The target is a putative membrane protein from Actinomadura, possibly just one domain of it.

Target sequence: MPLLRTGGLLLAATGAAHFVAPKMFESISKAGFPNDTETWIRRNGATELALGLGMTFARTRKAALVGTGVYTAWLGARVAYHRQNAA

Starting nanobody, numbered sequentially along the chain: QVQLVESGGGSVQAGGSLRLSCAASGSTSDISIMGWFRQAPGKEREGVAALLIKIGLPYYANSVKGRFTVSLDNAKNTVYLQMNSLKPEDTALYYCAALTVRVYEDGSFRITVYWGQGTQVTVSA

A model of the two together, with the target as the first chain:
């Protein structure tokens, strides 16, 4: 599917960008990862790279889509938690 | 396989504006992200702005949010950086970069970042 391949490439590129320009991800990452933000930029970059690449291949696409859904839900939960607990 | 040519640099006074251009040629269909970096003398190169080409989603460094705007002209494969409310701290050599992702049938992949030669921006007090 061209849309899933294109979306996968974009997600992989976004993941790689965490390592090329980590400071650009600092503000958005603090929303869900206020402690040890720099480490989480690297972890999340690697996760997005792997998920994005997985979506570009037919044999891994289904697993990568499920993983992306889980990752996105986890990010949302972390952001919601830290918003609720902000003083 | 991607060539990037920056233009539009120059000298302005603080509060002024400049518009940088980065024209991409070659294998441009593989480009996923185009962005701008800058390097001032004695400092490390830092990311300034980036654009996810296929969906038009921009990212900005905190130091330039609200002042700089990145945009794309798809017809010309050209990314622009509109720099407003310039400060002396913005003085730097500005580089265009393109991040490419290519995936091959055998399961391998290649991620490459291409760089332009840079264009000087000087902001005087």
């Amino acid at each position: 599917m061209p849309l899933l391949r294109t979306g996968g490439l974009l997600l992989a590129a976004t993941g790689a960008a965490h390592f090329v320009a980590p400071k650009m991800f600092e503000s958005i990452s603090k929303a869900g990862f206020p402690n040890d933000t720099e480490t989480w930029i690297r972890r999340n970059g690697a996760t997005e790279l792997a998920l994005g690449l997985g979506m570009t291949f037919a044999r891994t696409r289904k697993a990568a889509l499920v993983g992306t859904g889980v990752y996105t839900a986890w990010l949302g939960a972390r952001v919601a938690y830290h918003r609720q607990n902000a003083a | 396989q991607v060539q990037l040519v920056e233009s539009g640099g120059g000298s302005v006074q603080a509060g002024g504006s400049l518009r940088l251009s980065c024209a991409a040629s070659g294998s441009t269909s593989d480009i996923s992200i185009m962005g701008w970096f800058r390097q001032a003398p004695g400092k490390e190169r830092e990311g300034v702005a980036a654009l996810l080409i296929k969906i038009g989603l921009p990212y900005y460094a905190n130091s330039v949010k609200g002042r700089f705007t990145v945009s794309l002209d798809n017809a010309k494969n050209t990314v622009y950086l509109q720099m407003n409310s310039l400060k002396p701290e913005d003085t730097a050599l500005y580089y265009c970069a393109a991040l490419t992702v290519r995936v091959y049938e055998d399961g391998s992949f290649r991620i490459t970042v291409y760089w332009g030669q840079g264009t000087q921006v000087t902001v005087s007090a």

All structures were models, and each gain, loss or retention of binding was computed rather than measured.

The first variant was K54R/Y59H/V101Y. In the nanobody's CDR2, K54 lay against target T6 and Y59 grazed target M24, while V101 in CDR3 sat on target L9 and A13. Computed binding dropped sharply, and no reliable pose emerged. A tyrosine may be too bulky for the helix face under position 101, but the three changes could not be separated.

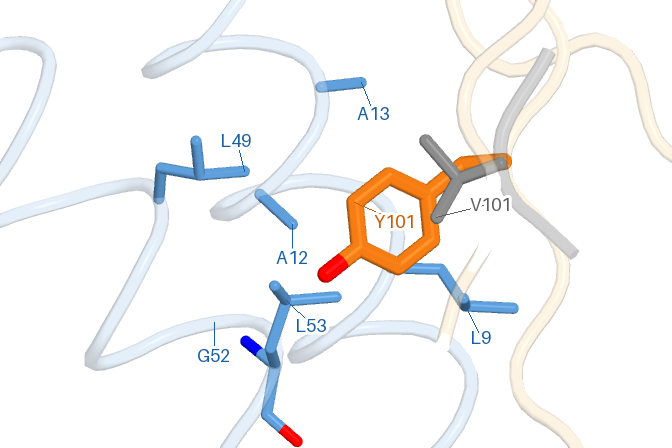
V101Y overlaid on the parent's pose near target L9, A13 and L53, with the old side chain gray, the new one orange and the target blue. Here and below, any dashes link polar atoms that lie close in one sampled model; the discussion ignores those that don't recur across predictions.

V113Y changed a CDR3 valine that only brushed target V20. The variant was far inferior by the score and could not be placed with confidence. So light a contact hardly explained the loss, though there may have been no room for a ring.

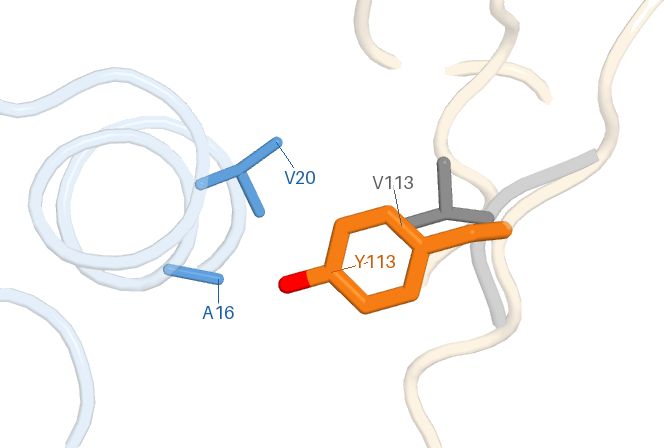
V113Y overlaid on the parent's pose, with target A16 and V20.

In CDR2, I55F replaced an isoleucine resting on target L10. The predicted effect was negative, and the binding mode became uncertain. Both side chains are hydrophobic, so shape was the likelier problem.

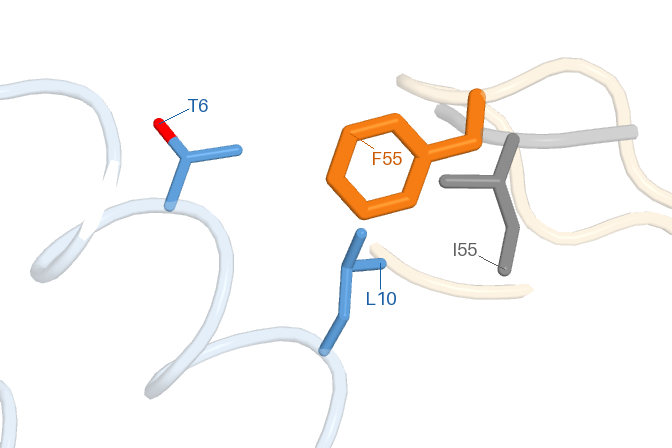
I55F beside target T6 and L10.

V101P put proline in place of the valine over target L9 and A13. Computed binding went down. Proline kept those contacts, and the binder gained a salt bridge from E46 to target K23 and packing from A50 and Y59 onto target M24 and F25. However, binder L99 lost target A16. The backbone constraint of proline may have shifted how CDR3 sat.

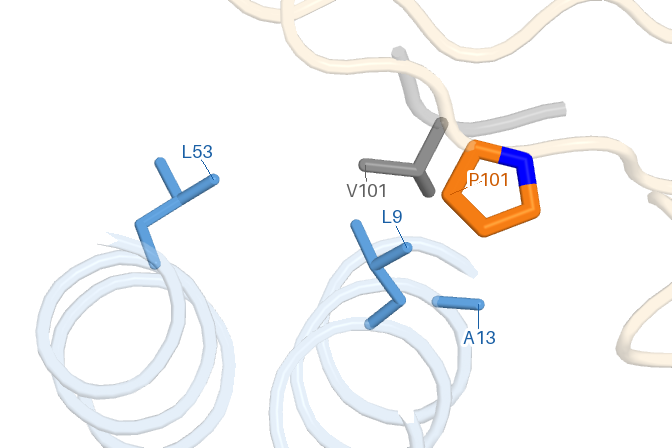
V101P with target L9, A13 and L53.

A50L/V101L/V103Y enlarged three binder side chains. A50 had skimmed target M24, V101 covered L9 and A13, and V103 lay on T56 and F57 with its backbone hydrogen-bonded to R5. This combination was much inferior by the score, with no dependable pose. Crowding was plausible, though no single position could be blamed.

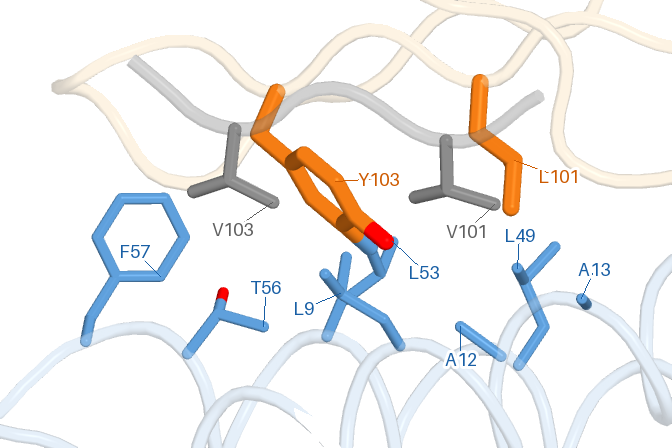
V103Y and V101L among target L9, A13, L53, T56 and F57.

K54S shortened the CDR2 lysine that leaned on target T6. The predicted effect was strongly negative, and the model no longer settled on an arrangement. Serine lacks both the reach and the charge of lysine, but one peripheral contact did not readily account for so large a drop.

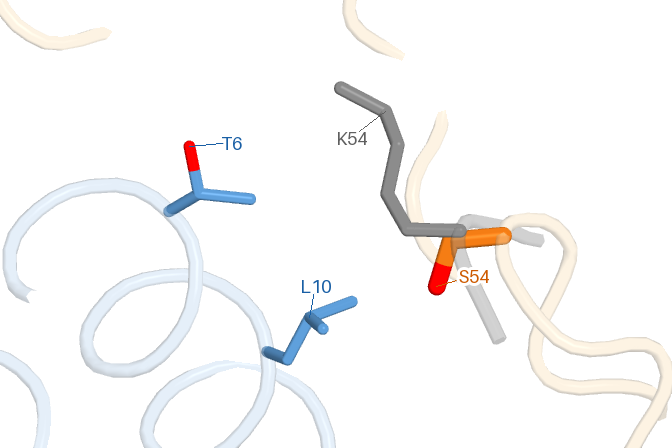
K54S near target T6 and L10.

With F109I, the CDR3 ring lying on target L53 became a branched aliphatic side chain. Computed binding fell steeply, leaving no trustworthy pose. Hydrophobicity alone was apparently insufficient here, and the ring's breadth may have mattered.

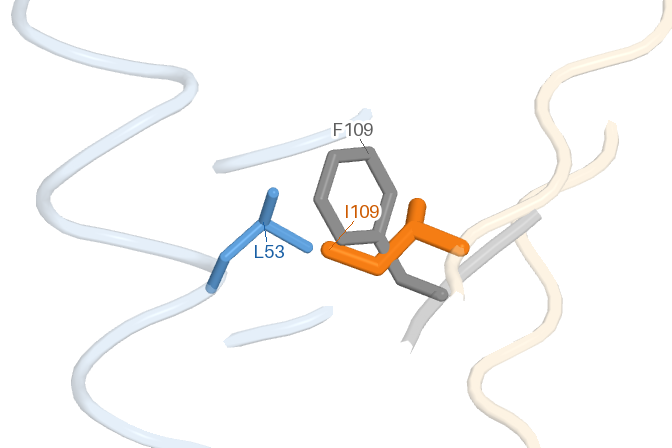
F109I next to target L53.

V103I added one methylene group to the binder valine that met target T56, F57 and, through its backbone, R5. The variant proved far inferior by the score, and its placement was unresolved. Such sensitivity suggested a close fit, consistent with the earlier combination carrying tyrosine here.

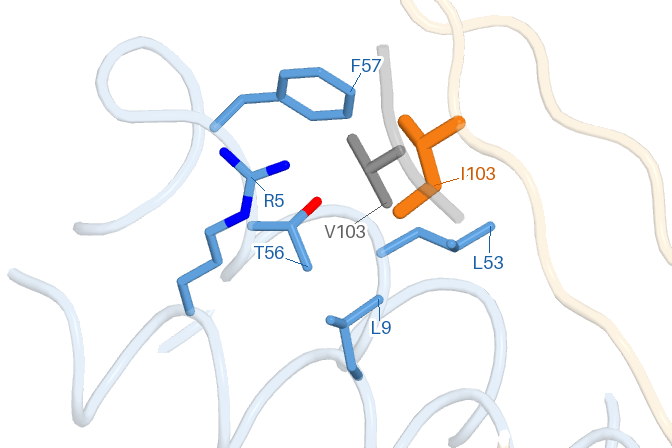
V103I surrounded by target R5, L9, T56 and F57.

I33N/L99D/V103F altered I33 in CDR1, which touched target A13, along with L99, which covered A13 and A16, and V103 at the T56/F57 patch. The predicted effect was heavily negative, without a credible pose. Burying an amide and a carboxylate against alanines would be costly, and position 103 had again grown. Any of these could have been responsible.

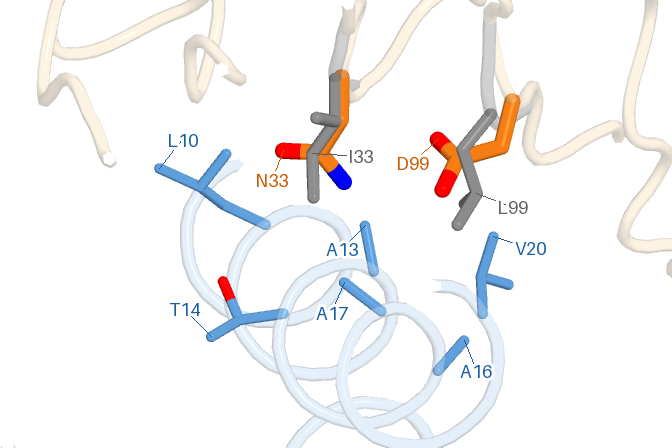
L99D and I33N overlaid on the parent's pose, facing target A13, A16 and A17.

F109N swapped the ring on target L53 for a short amide. Computed binding went down greatly, and the complex was poorly defined. A leucine side chain offers asparagine no hydrogen bond to make up for lost nonpolar packing.

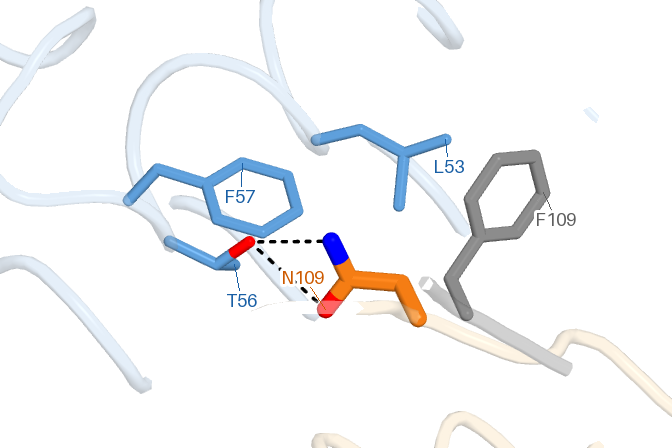
F109N with target L53, T56 and F57.

F109Q tried a longer amide in place of the same phenylalanine over target L53. It too was far inferior by the score and gave no convincing pose. Taken with isoleucine and asparagine, this pointed to a need for a large, flat hydrophobe, whether to cover L53 or to support the loop.

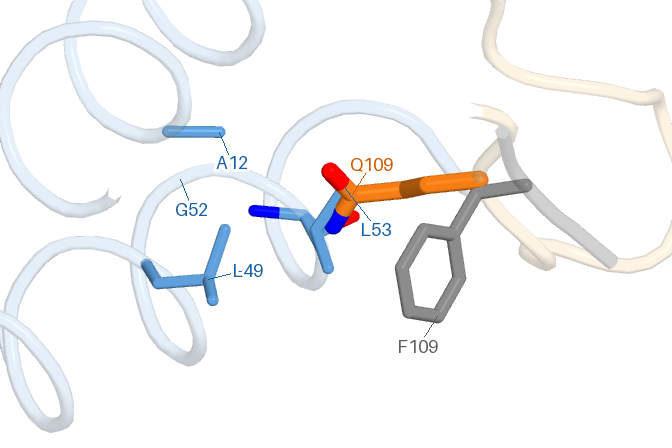
F109Q overlaid on the parent's pose, near target A12, L49 and L53.

G107V gave a side chain to a CDR3 glycine that was only just within reach of target F57. Computed binding went up, and this variant became the parent. Valine now packed against the F57 ring, probably occupying space that glycine had left empty.

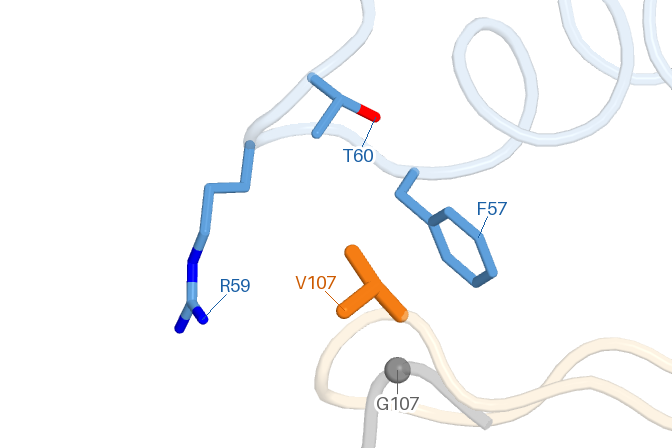
G107V beside target F57, R59 and T60.

S32N/K54G/V107D followed. Binder S32 in CDR1 grazed target L9 and A13, K54 had no persistent target contact in this parent, and V107 rested on F57. The variant was superior by the score, and all three changes were carried forward. N32 packed on A13, G54 stayed clear of the target, and D107 retained F57. Binder L99 also reached target A17, and V101 reached A12, suggesting closer seating on the helix. No change could take sole credit, but the lysine was evidently dispensable in this background despite the K54S result.

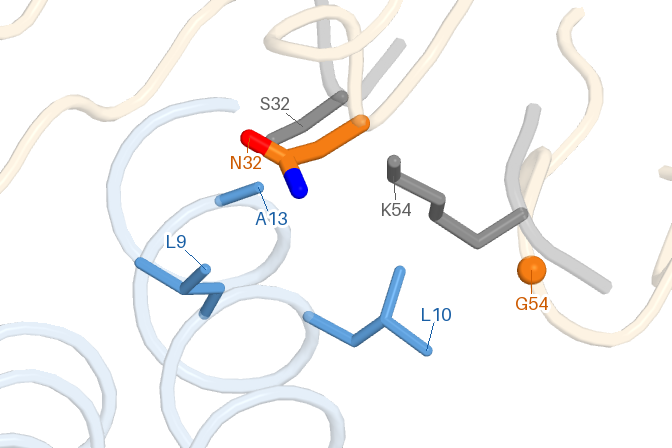
S32N and K54G with target L9, L10 and A13.

I33M exchanged the CDR1 isoleucine on target A13 for an unbranched hydrophobe. The predicted effect was positive, making this the new parent. Methionine packed on A17 instead, while binder E46 formed a salt bridge with target K23, and binder A50 and L52 settled onto M24 and L10. The longer, more flexible side chain may have let the surrounding surfaces fit better.

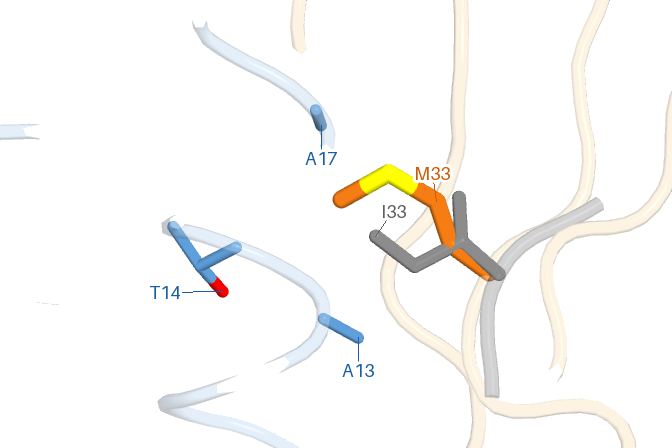
I33M alongside target A13, T14 and A17.

N32L/I55V/S108K changed binder N32, on target A13, and two marginal residues, I55 near L10 and S108 near F57. Computed binding was essentially unchanged, so the parent stayed. L32 spanned L9 and A13, but binder V101 lost A12 and V103 lost L9, while V55 and K108 remained peripheral. Packing seemed to have been redistributed rather than added.

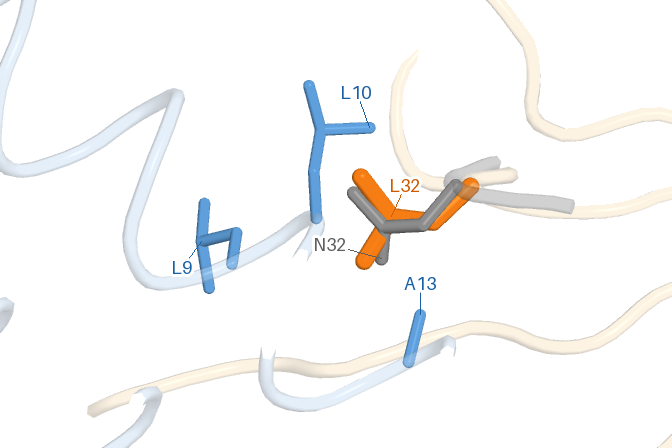
N32L with target L9, L10 and A13.

D107R reversed the charge of a binder residue that, in this parent, lay on target F57 and formed a salt bridge with R59. The predicted effect was neutral, and aspartate was retained. Arginine packed on both F57 and R59 despite bringing like charges together. Either the extra packing compensated or the salt bridge was worth little. Since valine had also served, contact with F57 probably mattered more than charge.

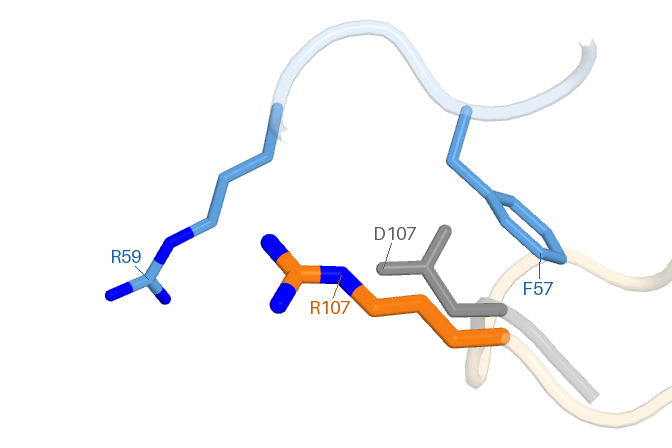
D107R against target F57 and R59.

L52Q made the CDR2 leucine on target L10 polar. The variant was inferior by the score. Glutamine kept L10 and hydrogen-bonded to target T14, and binder M33 picked up A13, but binder Y59 lost M24 and V103 lost L9. The new bond probably did not repay the cost of desolvating an amide and loosening packing elsewhere.

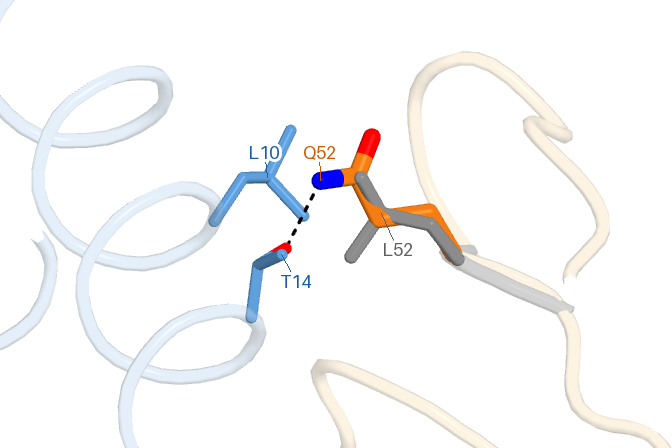
L52Q with target L10 and T14.

The best design was therefore the I33M variant, carrying S32N/I33M/K54G/G107D relative to the start. It was far superior to the starting nanobody by the score, and its interface was modelled with confidence.

Final sequence: QVQLVESGGGSVQAGGSLRLSCAASGSTSDINMMGWFRQAPGKEREGVAALLIGIGLPYYANSVKGRFTVSLDNAKNTVYLQMNSLKPEDTALYYCAALTVRVYEDDSFRITVYWGQGTQVTVSA

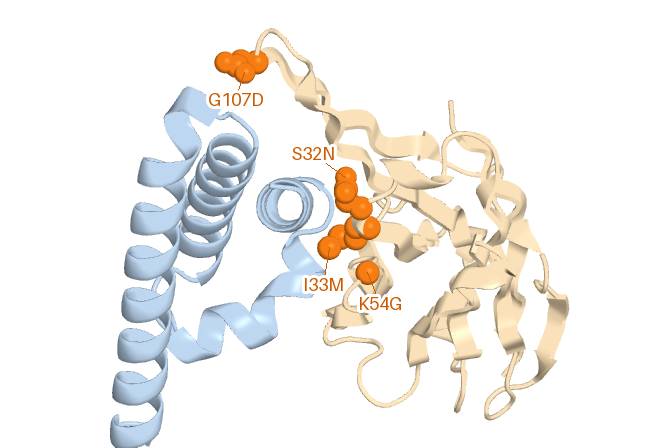
The whole final complex, with the target pale blue, the binder pale orange and side chains that differ from the start as orange spheres.

For this target, the predictions favored closely fitted hydrophobes over a largely nonpolar helical surface. In CDR3, binder L99, V101 and I111 covered target L9, A12, A13, A16 and L49. Position 103 did best with a compact valine against L9, T56 and F57, and position 109 with phenylalanine on L53. Position 107 benefited from a side chain reaching F57, with either charge tolerated. In the other loops, flexible methionine at 33 suited target A17, and leucine at 52 suited L10.

Binder F37, A50 and Y59 extended the packing across target V20, A21, M24, F25 and I28, with polar links from binder E46 to target K23 and from K65 to S27, although most of these contacts were never tested singly. The predictions argued against enlarging position 103, removing the ring at 109, and placing proline at 101 or aromatics at 55 and 113. They also disfavored trading a well-seated hydrophobe for a polar residue, even one that gained a hydrogen bond.